# Side-chain replacements in an antibody Fv against a BON domain

The target is a BON domain-containing protein from a Gammaproteobacteria bacterium: MVGSEGRTIGEYTDDRGIHTIVKVRLIKEASILARRINVDVHKGVVTLYGRVRSESERRRAKELVVTVKGVTTVEDRLLVRP

The starting binder is an antibody Fv: VH: QVQLVQSGAEVKKPGSSVKVSCKASGGSLKSYFISWVRQAPGQGLEWMGWILAEFGIPNYAQKFQGRVIITADESSNTAYMELNSLKSEDTAVYYCAKIELEEDKERGTTRLSNFSIWGQGTMVTVSS VL: DIVLTQTPLSLPVSLGDQASISCRSSQSLLESNGDDSLHWYLQKPGQSPKLLIYKVSNRHSGVPDRFSGSGSGTDFTLKISRVEAEDLGVYFCSQGVASNTDTFGAGTKLELK

Predicted structure:
């Protein structure tokens, strides 16, 4: 069903929905240790903080998060701790 | 020197499907966000969707949701856009374009930005 | 959804004229980081669009300095100080890629009188 605002059921992406989708995608990606990554969402801005094992993991996390509908900007506050 | 080279023009009947290819050269598609944009004759530009090739994650414009399938094949360095259930109003030139990922190191921010590199376009004509 | 409104839709000029093209957004394009996410493209006859100016005022590589962009929030302008034949074509403004509301203005055709 498509609503008058151009959204469908299940495609609504408020901050809670964005947060959930981001967490799920990070967890599913084998090259990312999601349990060390914390996620805050505010009006489509996603802040990533915590730890990643490499610069490559940092980059992959940001690229993956920017794919989530409703995300406009990723704020990277991750620390690289090998 | 990254270039996007698209497949040739196609003539299709209403109700059929078309699949347009977009091959990257001078760089690996793996790290690219590829967008698809169409332009009906004498009209403006209409965004259809994009894909992050490495993860195979597409995002579709609502107008095309359910009719468009965007994919990428890293082994052939090629992205694809398939549009189903064609109608005469789907007659257009279809473009692929590389989306720039903007990073601001001082602010620590990352976001998708402009369409920096465009393919040459593929004319798709839908006529009975 | 954000609507981009370009004026004029057709801009007849003589070579050497100054040209000015407006793009107005239905909502502010100012991002949390202080940048406006508005871009300009030129499509010459028979060609694909090409990036001209990004983030309001930044010229893309190889774009001559006779092109300049300005504006903020909801009102943006592209100026050409002295129109040359190679500048003829359709100019599009655009906003955003990461949202499900990527949009283009309808275009402004720069053409000879």
């Amino acid at each position: 069903m498509v609503g008058s605002e151009g959204r469908t059921i299940g495609e609504y992406t408020d901050d809670r929905g964005i947060h959930t989708i981001v967490k799920v995608r990070l967890i599913k990606e084998a090259s990312i240790l999601a349990r060390r990554i914390n996620v805050d969402v505010h009006k489509g801005v996603v802040t990533l903080y915590g730890r990643v094992r490499s610069e490559s993991e940092r980059r992959r996390a940001k690229e993956l998060v920017v794919t989530v509908k409703g995300v406009t900007t990723v704020e990277d506050r991750l620390l690289v701790r090998p | 020197q990254v270039q996007l080279v698209q497949s040739g023009a196609e003539v299709k009947k209403p109700g059929s499907s078309v699949k347009v290819s977009c091959k990257a050269s001078g760089g690996s598609l793996k790290s690219y966000f590829i967008s698809w944009v169409r332009q009906a004759p004498g009209q403006g530009l209409e965004w259809m969707g994009w894909i992050l090739a490495e993860f195979g994650i597409p995002n579709y414009a609502q107008k095309f949701q359910g009719r468009v399938i965007i994919t990428a094949d890293e082994s052939s360095n090629t992205a694809y856009m398939e549009l189903n259930s064609l109608k005469s109003e789907d007659t257009a030139v279809y473009y692929c374009a590389k989306i720039e990922l903007e990073e601001d190191k001082e602010r620590g921010t990352t976001r998708l930005s402009n369409f920096s590199i465009w393919g040459q376009g593929t004319m798709v004509t839908v006529s009975s | 959804d954000i609507v981009l409104t370009q004026t004029p839709l057709s801009l007849p000029v003589s070579l050497g004229d100054q040209a000015s093209i407006s793009c107005r957004s239905s909502q502010s394009l100012l991002e949390s980081n202080g940048d406006d996410s508005l871009h300009w493209y030129l499509q010459k006859p028979g060609q694909s669009p090409k990036l001209l100016i990004y983030k309001v005022s930044n010229r893309h590589s190889g774009v001559p300095d006779r092109f300049s962009g300005s504006g903020s929030g909801t009102d943006f302008t592209l100026k050409i100080s002295r129109v040359e034949a190679e500048d003829l074509g359709v100019y599009f403004c655009s906003q955003g890629v990461a949202s499900n509301t990527d949009t283009f203005g309808a275009g402004t055709k720069l053409e000879l009188k």

Binder residues are marked HC (heavy chain) or LC (light chain) and numbered sequentially along each chain; unmarked residues belong to the target. All structures and outcomes here are model predictions, unverified by experiment.

The site spans a helix and a strand. On the helix, CDR-H1 and CDR-H2 face charged Arg60 and Glu63 and uncharged Leu64, Val66 and Thr67. CDR-H3 runs along the strand, forming backbone hydrogen bonds with Val74 and Asp76. Each candidate is built from, and compared with, the best design so far, called the baseline.

## HC Phe55→Tyr

In our computational screen, HC Phe55→Tyr is predicted to leave binding about unchanged. Either ring at this CDR-H2 position rests against Glu29, Arg60 and Leu64. The added hydroxyl hydrogen-bonds to Arg60, perhaps only repaying the cost of shedding its water. Phenylalanine stays.

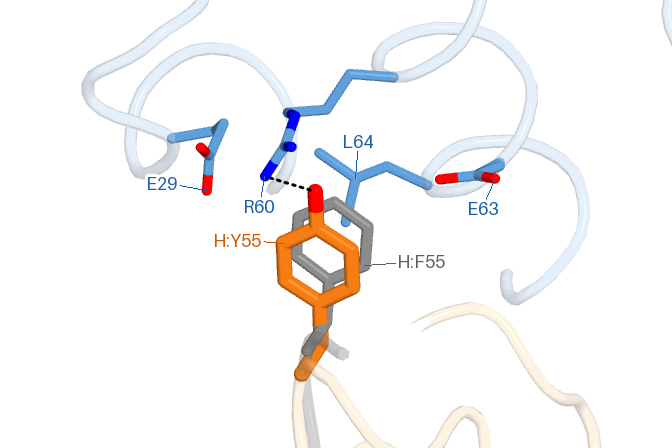
HC Phe55→Tyr beside Glu29, Arg60, Glu63 and Leu64, with the old side chain gray, the new one orange and target residues blue. In every panel, a dashed line is a polar contact in that particular model; only those that persist from model to model count as bonds in the text.

## HC Glu54→Arg, HC Thr110→Ser and LC Ala98→Tyr

Predicted affinity for this triple variant goes up. In CDR-H2, HC Glu54 pairs with Arg60 but lies near the like-charged Glu63. Arginine instead forms a salt bridge with Glu63 and lies along Arg60, though close to positive Arg59. HC Ser110 preserves the backbone bond to Val74, and LC Tyr98 in CDR-L3 finds no lasting partner. The charge reversal is a plausible cause, but it is not isolated. All three replacements enter the baseline.

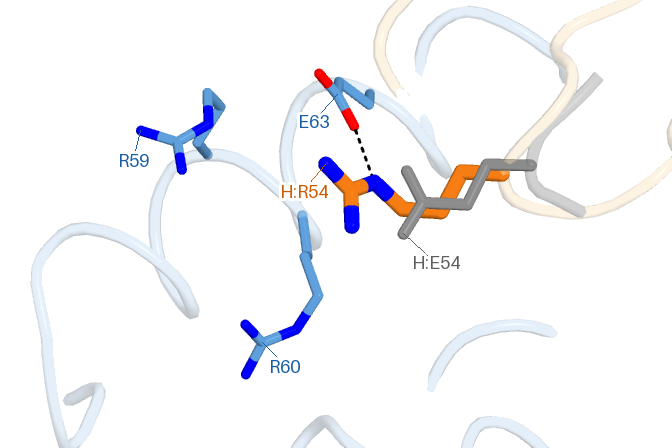
HC Glu54→Arg with Arg59, Arg60 and Glu63.

## HC Phe55→Tyr, HC Ser110→Asn and HC Arg111→His

This combination seems to diminish affinity severely, and the model cannot place the binder reliably. In the baseline, HC Ser110 bonds to Val74 and HC Arg111 brushes Thr72 and Thr73. Since HC Tyr55 is tolerated alone in the starting design, suspicion falls on the two CDR-H3 replacements, which may disturb pairing with the strand.

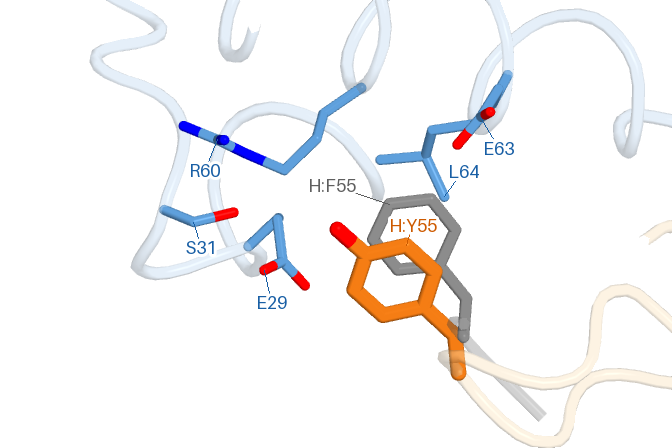
HC Phe55→Tyr, overlaid on the earlier pose, near Glu29, Arg60, Glu63 and Leu64.

## HC Leu52→Ala

With HC Leu52→Ala, the binder likely ranks far above the baseline. Leucine at this CDR-H2 position presses against Glu63 and Thr67, whereas alanine only grazes Thr67. Lost contact does not itself explain a gain; one inference is that leucine crowds the helix and a methyl group lets its neighbours settle. Alanine is carried forward.

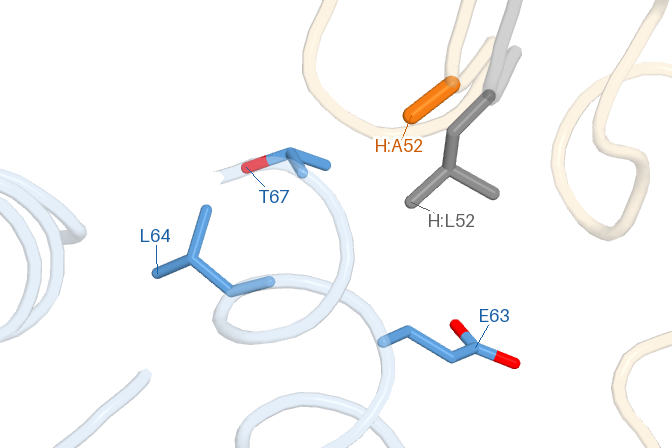
HC Leu52→Ala facing Glu63, Leu64 and Thr67.

## HC Phe33→Tyr, HC Ser110→Thr, LC Glu31→Asp and LC Ser37→Gln

This set is likely beneficial for binding, relative to the baseline. In CDR-H1, HC Tyr33 keeps phenylalanine's contact with Val66 and adds a hydrogen bond to the Glu63 backbone. HC Thr110 restores the starting residue, still bonded to Val74, and neither new CDR-L1 residue engages the target consistently. The salt bridge from HC Glu103 to Lys62 is lost. The new hydrogen bond may outweigh that loss, although the credit cannot be divided. This candidate becomes the baseline.

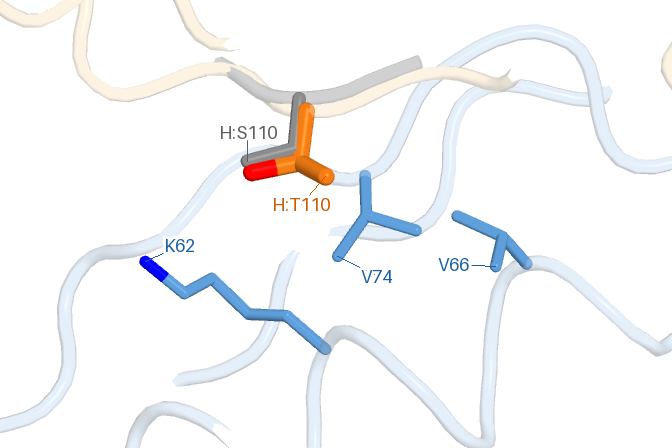
HC Ser110→Thr with Lys62, Val66 and Val74.

## HC Phe55→Ser, LC Tyr98→Arg and LC Ser99→Asp

The predicted entry for this candidate is a large regression from the baseline. Serine gives up the ring's contacts with Glu29, Glu63 and Leu64. In CDR-L3, arginine loses the contact that LC Tyr98 now makes with Thr72, and aspartate loses a light touch on Val66 and Val71. HC Tyr33 also loses its hydrogen bond. Removing two aromatic rings probably leaves too little surface buried.

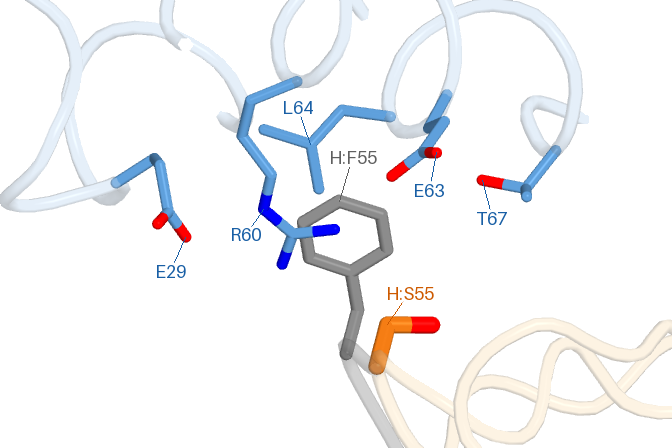
HC Phe55→Ser near Glu29, Arg60, Glu63, Leu64 and Thr67.

## LC Leu30→Val

Our screen predicts that LC Leu30→Val leaves binding essentially as it is. Neither side chain at this CDR-L1 position makes lasting contact with the target, which fits the indifference to size. The baseline keeps leucine.

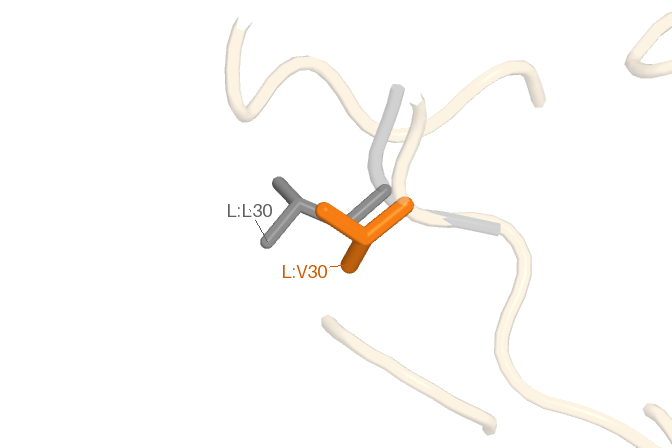
LC Leu30→Val, with no target residue near enough to draw.

## HC Tyr33→Leu

Predicted affinity for the HC Tyr33→Leu variant drops sharply. Leucine meets Thr67, but it has no hydroxyl for the Glu63 backbone and gives up Val66, as does HC Leu101 in CDR-H3. This single replacement suggests that hydrophobicity is not enough here: the ring's reach and its polar tip appear to matter.

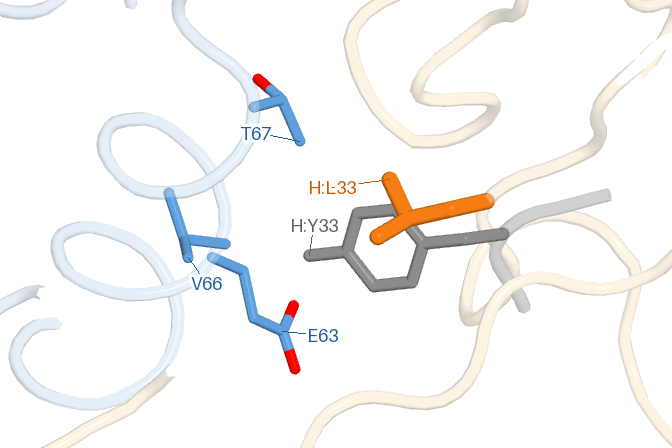
HC Tyr33→Leu with Glu63, Val66 and Thr67.

## HC Arg54→Ile, HC Leu101→Val and LC Ser99→Pro

These replacements seem to cut affinity greatly. Isoleucine still lies against Arg60 but cannot form the salt bridge to Glu63, and the shorter valine no longer reaches Val66. Proline, like serine, only skims the target. Either heavy-chain loss could account for the decline.

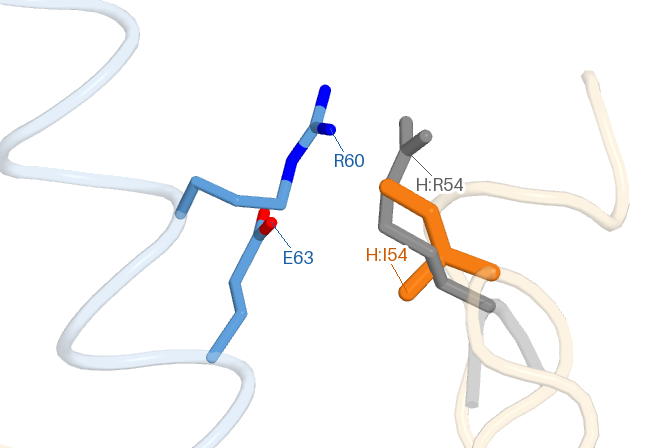
HC Arg54→Ile beside Arg60 and Glu63.

## HC Phe55→Lys

With HC Phe55→Lys, the binder likely ranks far below the baseline. Lysine abandons Glu29, Glu63 and Leu64 and brings its positive charge alongside Arg60. The HC Tyr33 hydrogen bond and the HC Leu101 contact with Val66 also disappear. Given the earlier tyrosine and serine variants, this position appears to need an aromatic ring.

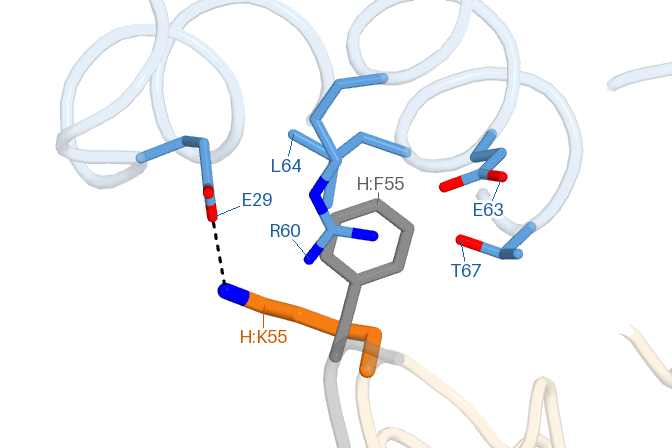
HC Phe55→Lys among Glu29, Arg60, Glu63, Leu64 and Thr67.

## HC Ala52→Ile, HC Phe55→Tyr, HC Leu101→Asp and HC Leu112→Glu

This set is likely very detrimental to binding, and no dependable pose emerges. In the baseline, both CDR-H3 leucines cover Val66, a nonpolar surface ill suited to carboxylates. Isoleucine also returns bulk to HC position 52. Both effects are plausible, but they cannot be separated.

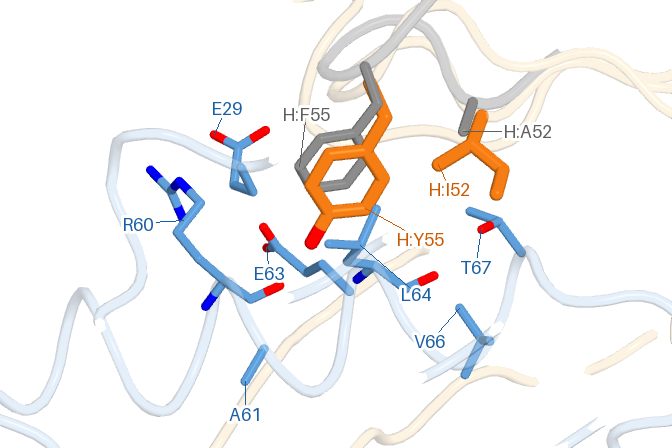
HC Phe55→Tyr and HC Ala52→Ile, overlaid on the earlier pose, near Glu29, Arg60, Glu63, Leu64 and Thr67.

## LC Gln37→Met, LC Val97→Leu and LC Thr101→Ser

The predicted entry here is no appreciable change from the baseline. In CDR-L3, leucine touches Thr72 more fully than valine does, and LC Ser99 gains a hydrogen bond to the Val68 backbone. The other two positions stay clear of the target. These peripheral contacts apparently add little, and the replacements are not kept.

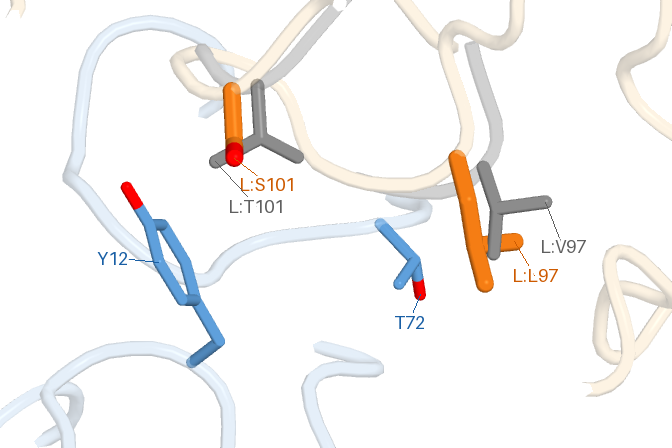
LC Val97→Leu and LC Thr101→Ser with Tyr12 and Thr72.

## HC Pro58→Thr

In the screen, HC Pro58→Thr is predicted to make little difference to binding. Neither residue holds a target contact, while nearby HC Phe55 regains its contact with Arg60. CDR-H2 seems not to depend on proline's rigidity here. The baseline stands.

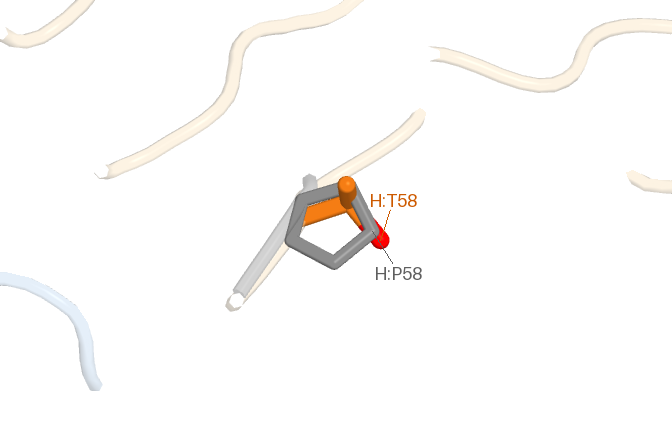
HC Pro58→Thr, with no target residue within drawing distance.

## HC Ser31→Asp, HC Tyr33→Ile, HC Ser113→Val and LC Tyr98→Ser

Predicted affinity for this variant falls steeply, and the pose shifts. Isoleucine, like leucine before it, trades Val66 and the Glu63 hydrogen bond for Thr67. LC Ser98 retains only a trace of the Thr72 contact, and HC positions 31 and 113 make no stable contact either way. Loss of HC Tyr33 is the likeliest contributor.

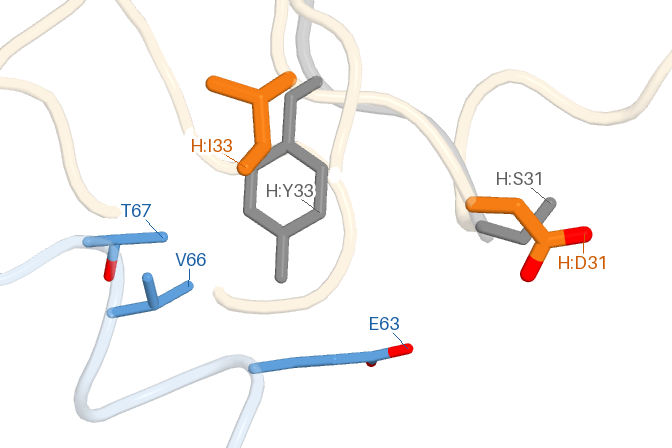
HC Tyr33→Ile and HC Ser31→Asp with Glu63, Val66 and Thr67.

## HC Trp50→Ser, HC Gly108→Arg and HC Leu112→Lys

This trio seems to reduce affinity drastically and moves the binder on the target. Serine loses the CDR-H2 tryptophan's contact with Thr67, and lysine loses leucine's contact with Val66. Arginine lies against Thr73 and Glu75, but glycine's backbone bond to Asp76 is gone. A new salt bridge from HC Glu103 to Arg58 apparently cannot offset losses on both helix and strand.

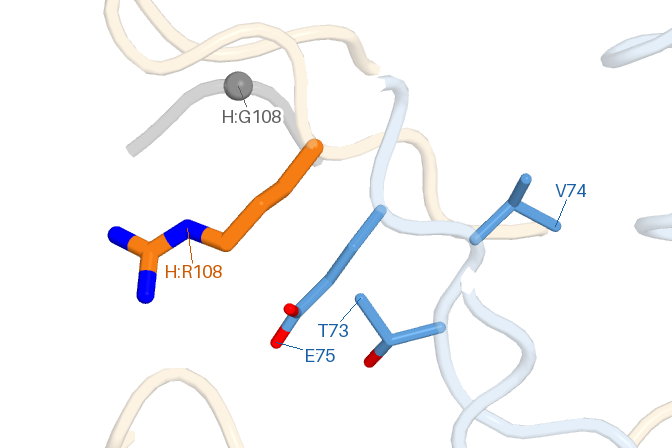
HC Gly108→Arg beside Thr73, Val74 and Glu75, with the old binder overlaid on the new pose.

## LC Thr101→Ser

With LC Thr101→Ser, the binder likely ranks alongside the baseline. This CDR-L3 position stays off the target. LC Tyr98 gains contact with Gly70 and LC Ser99 again bonds to the Val68 backbone, without evident benefit. Threonine remains.

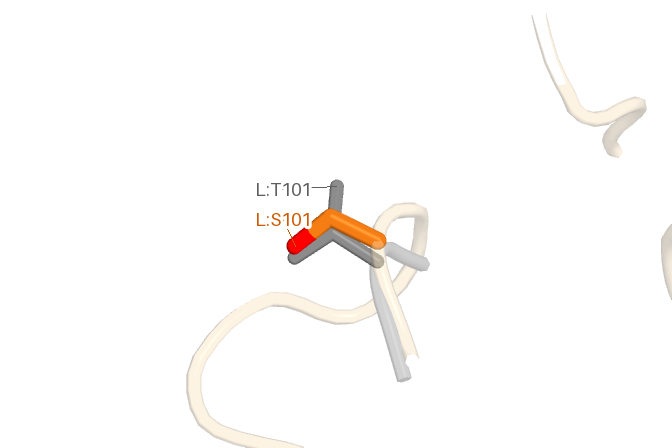
LC Thr101→Ser, with no target residue close enough to show.

## HC Tyr33→Leu, HC Arg54→Gln, HC Leu101→Ile and HC Gly108→Lys

This combination is likely to be strongly detrimental to binding. Glutamine hydrogen-bonds to Arg60 and Glu63 in place of the salt bridge, and lysine preserves the backbone bond to Asp76. However, HC Leu33 and HC Ile101 both lose Val66, and the tyrosine's hydrogen bond is gone. HC Tyr33→Leu is very costly even alone, so the other replacements cannot be judged.

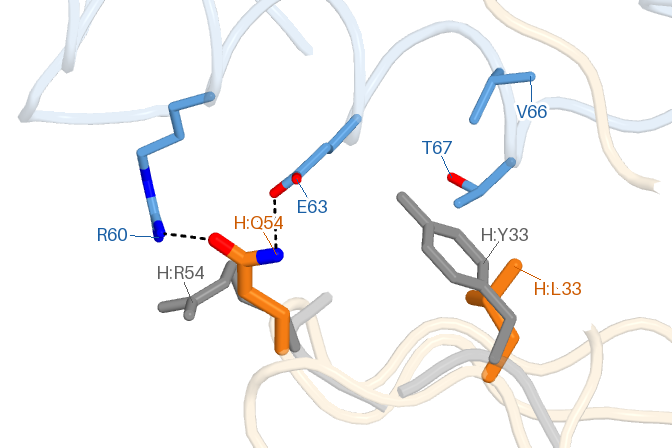
HC Arg54→Gln and HC Tyr33→Leu with Arg60, Glu63, Val66 and Thr67.

## HC Tyr33→Ile, HC Ser113→Val, LC Gly96→Leu and LC Tyr98→Ser

The predicted entry for this candidate is a regression from the baseline. HC Ile33 again meets Thr67 instead of Glu63 and Val66, and LC Ser98 leaves Thr72. HC Val113 and LC Leu96 stay away from the target. The decline is milder than with the earlier HC Ile33 candidate, and the contacts do not clearly show why.

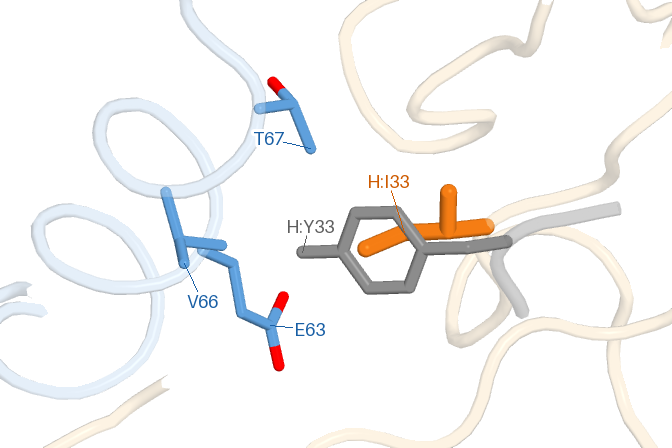
HC Tyr33→Ile near Glu63, Val66 and Thr67.

## The final design

The best design is the baseline reached when HC Tyr33 is introduced: VH: QVQLVQSGAEVKKPGSSVKVSCKASGGSLKSYYISWVRQAPGQGLEWMGWIAARFGIPNYAQKFQGRVIITADESSNTAYMELNSLKSEDTAVYYCAKIELEEDKERGTTRLSNFSIWGQGTMVTVSS VL: DIVLTQTPLSLPVSLGDQASISCRSSQSLLDSNGDDQLHWYLQKPGQSPKLLIYKVSNRHSGVPDRFSGSGSGTDFTLKISRVEAEDLGVYFCSQGVYSNTDTFGAGTKLELK

It differs from the start by HC Phe33→Tyr, HC Leu52→Ala, HC Glu54→Arg, LC Glu31→Asp, LC Ser37→Gln and LC Ala98→Tyr. It is predicted to bind far better, with a confidently modelled interface.

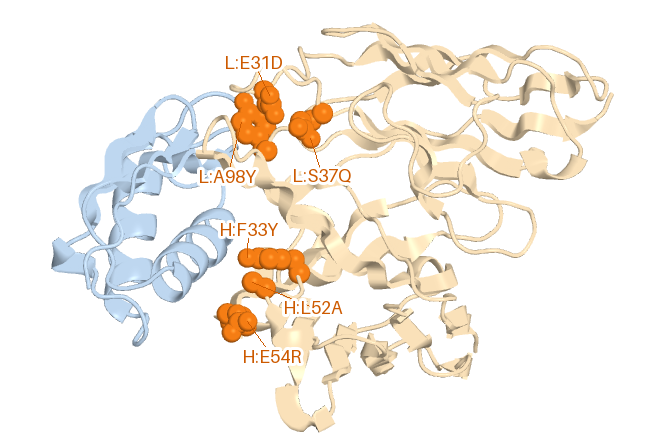
The final complex, with the target pale blue, the binder pale orange and side chains that differ from the start as orange spheres.

## What this target wants

The predictions favor a close fit to the helix: tyrosine at HC 33 for Val66 and the Glu63 backbone, an aromatic ring at HC 55 against Glu29 and Leu64, and small alanine at HC 52. With less certainty, because they change only in combination, they favor arginine at HC 54 for Glu63, tryptophan at HC 50 over Thr67, and leucines at HC 101 and 112 over Val66. CDR-H3 backbone bonds to Val74 and Asp76 hold the strand in every baseline, while extra light-chain contacts appear to add little.

The predictions disfavor aliphatic residues at HC 33, bulk at HC 52, small or positive residues at HC 55, and probably charged side chains facing Val66.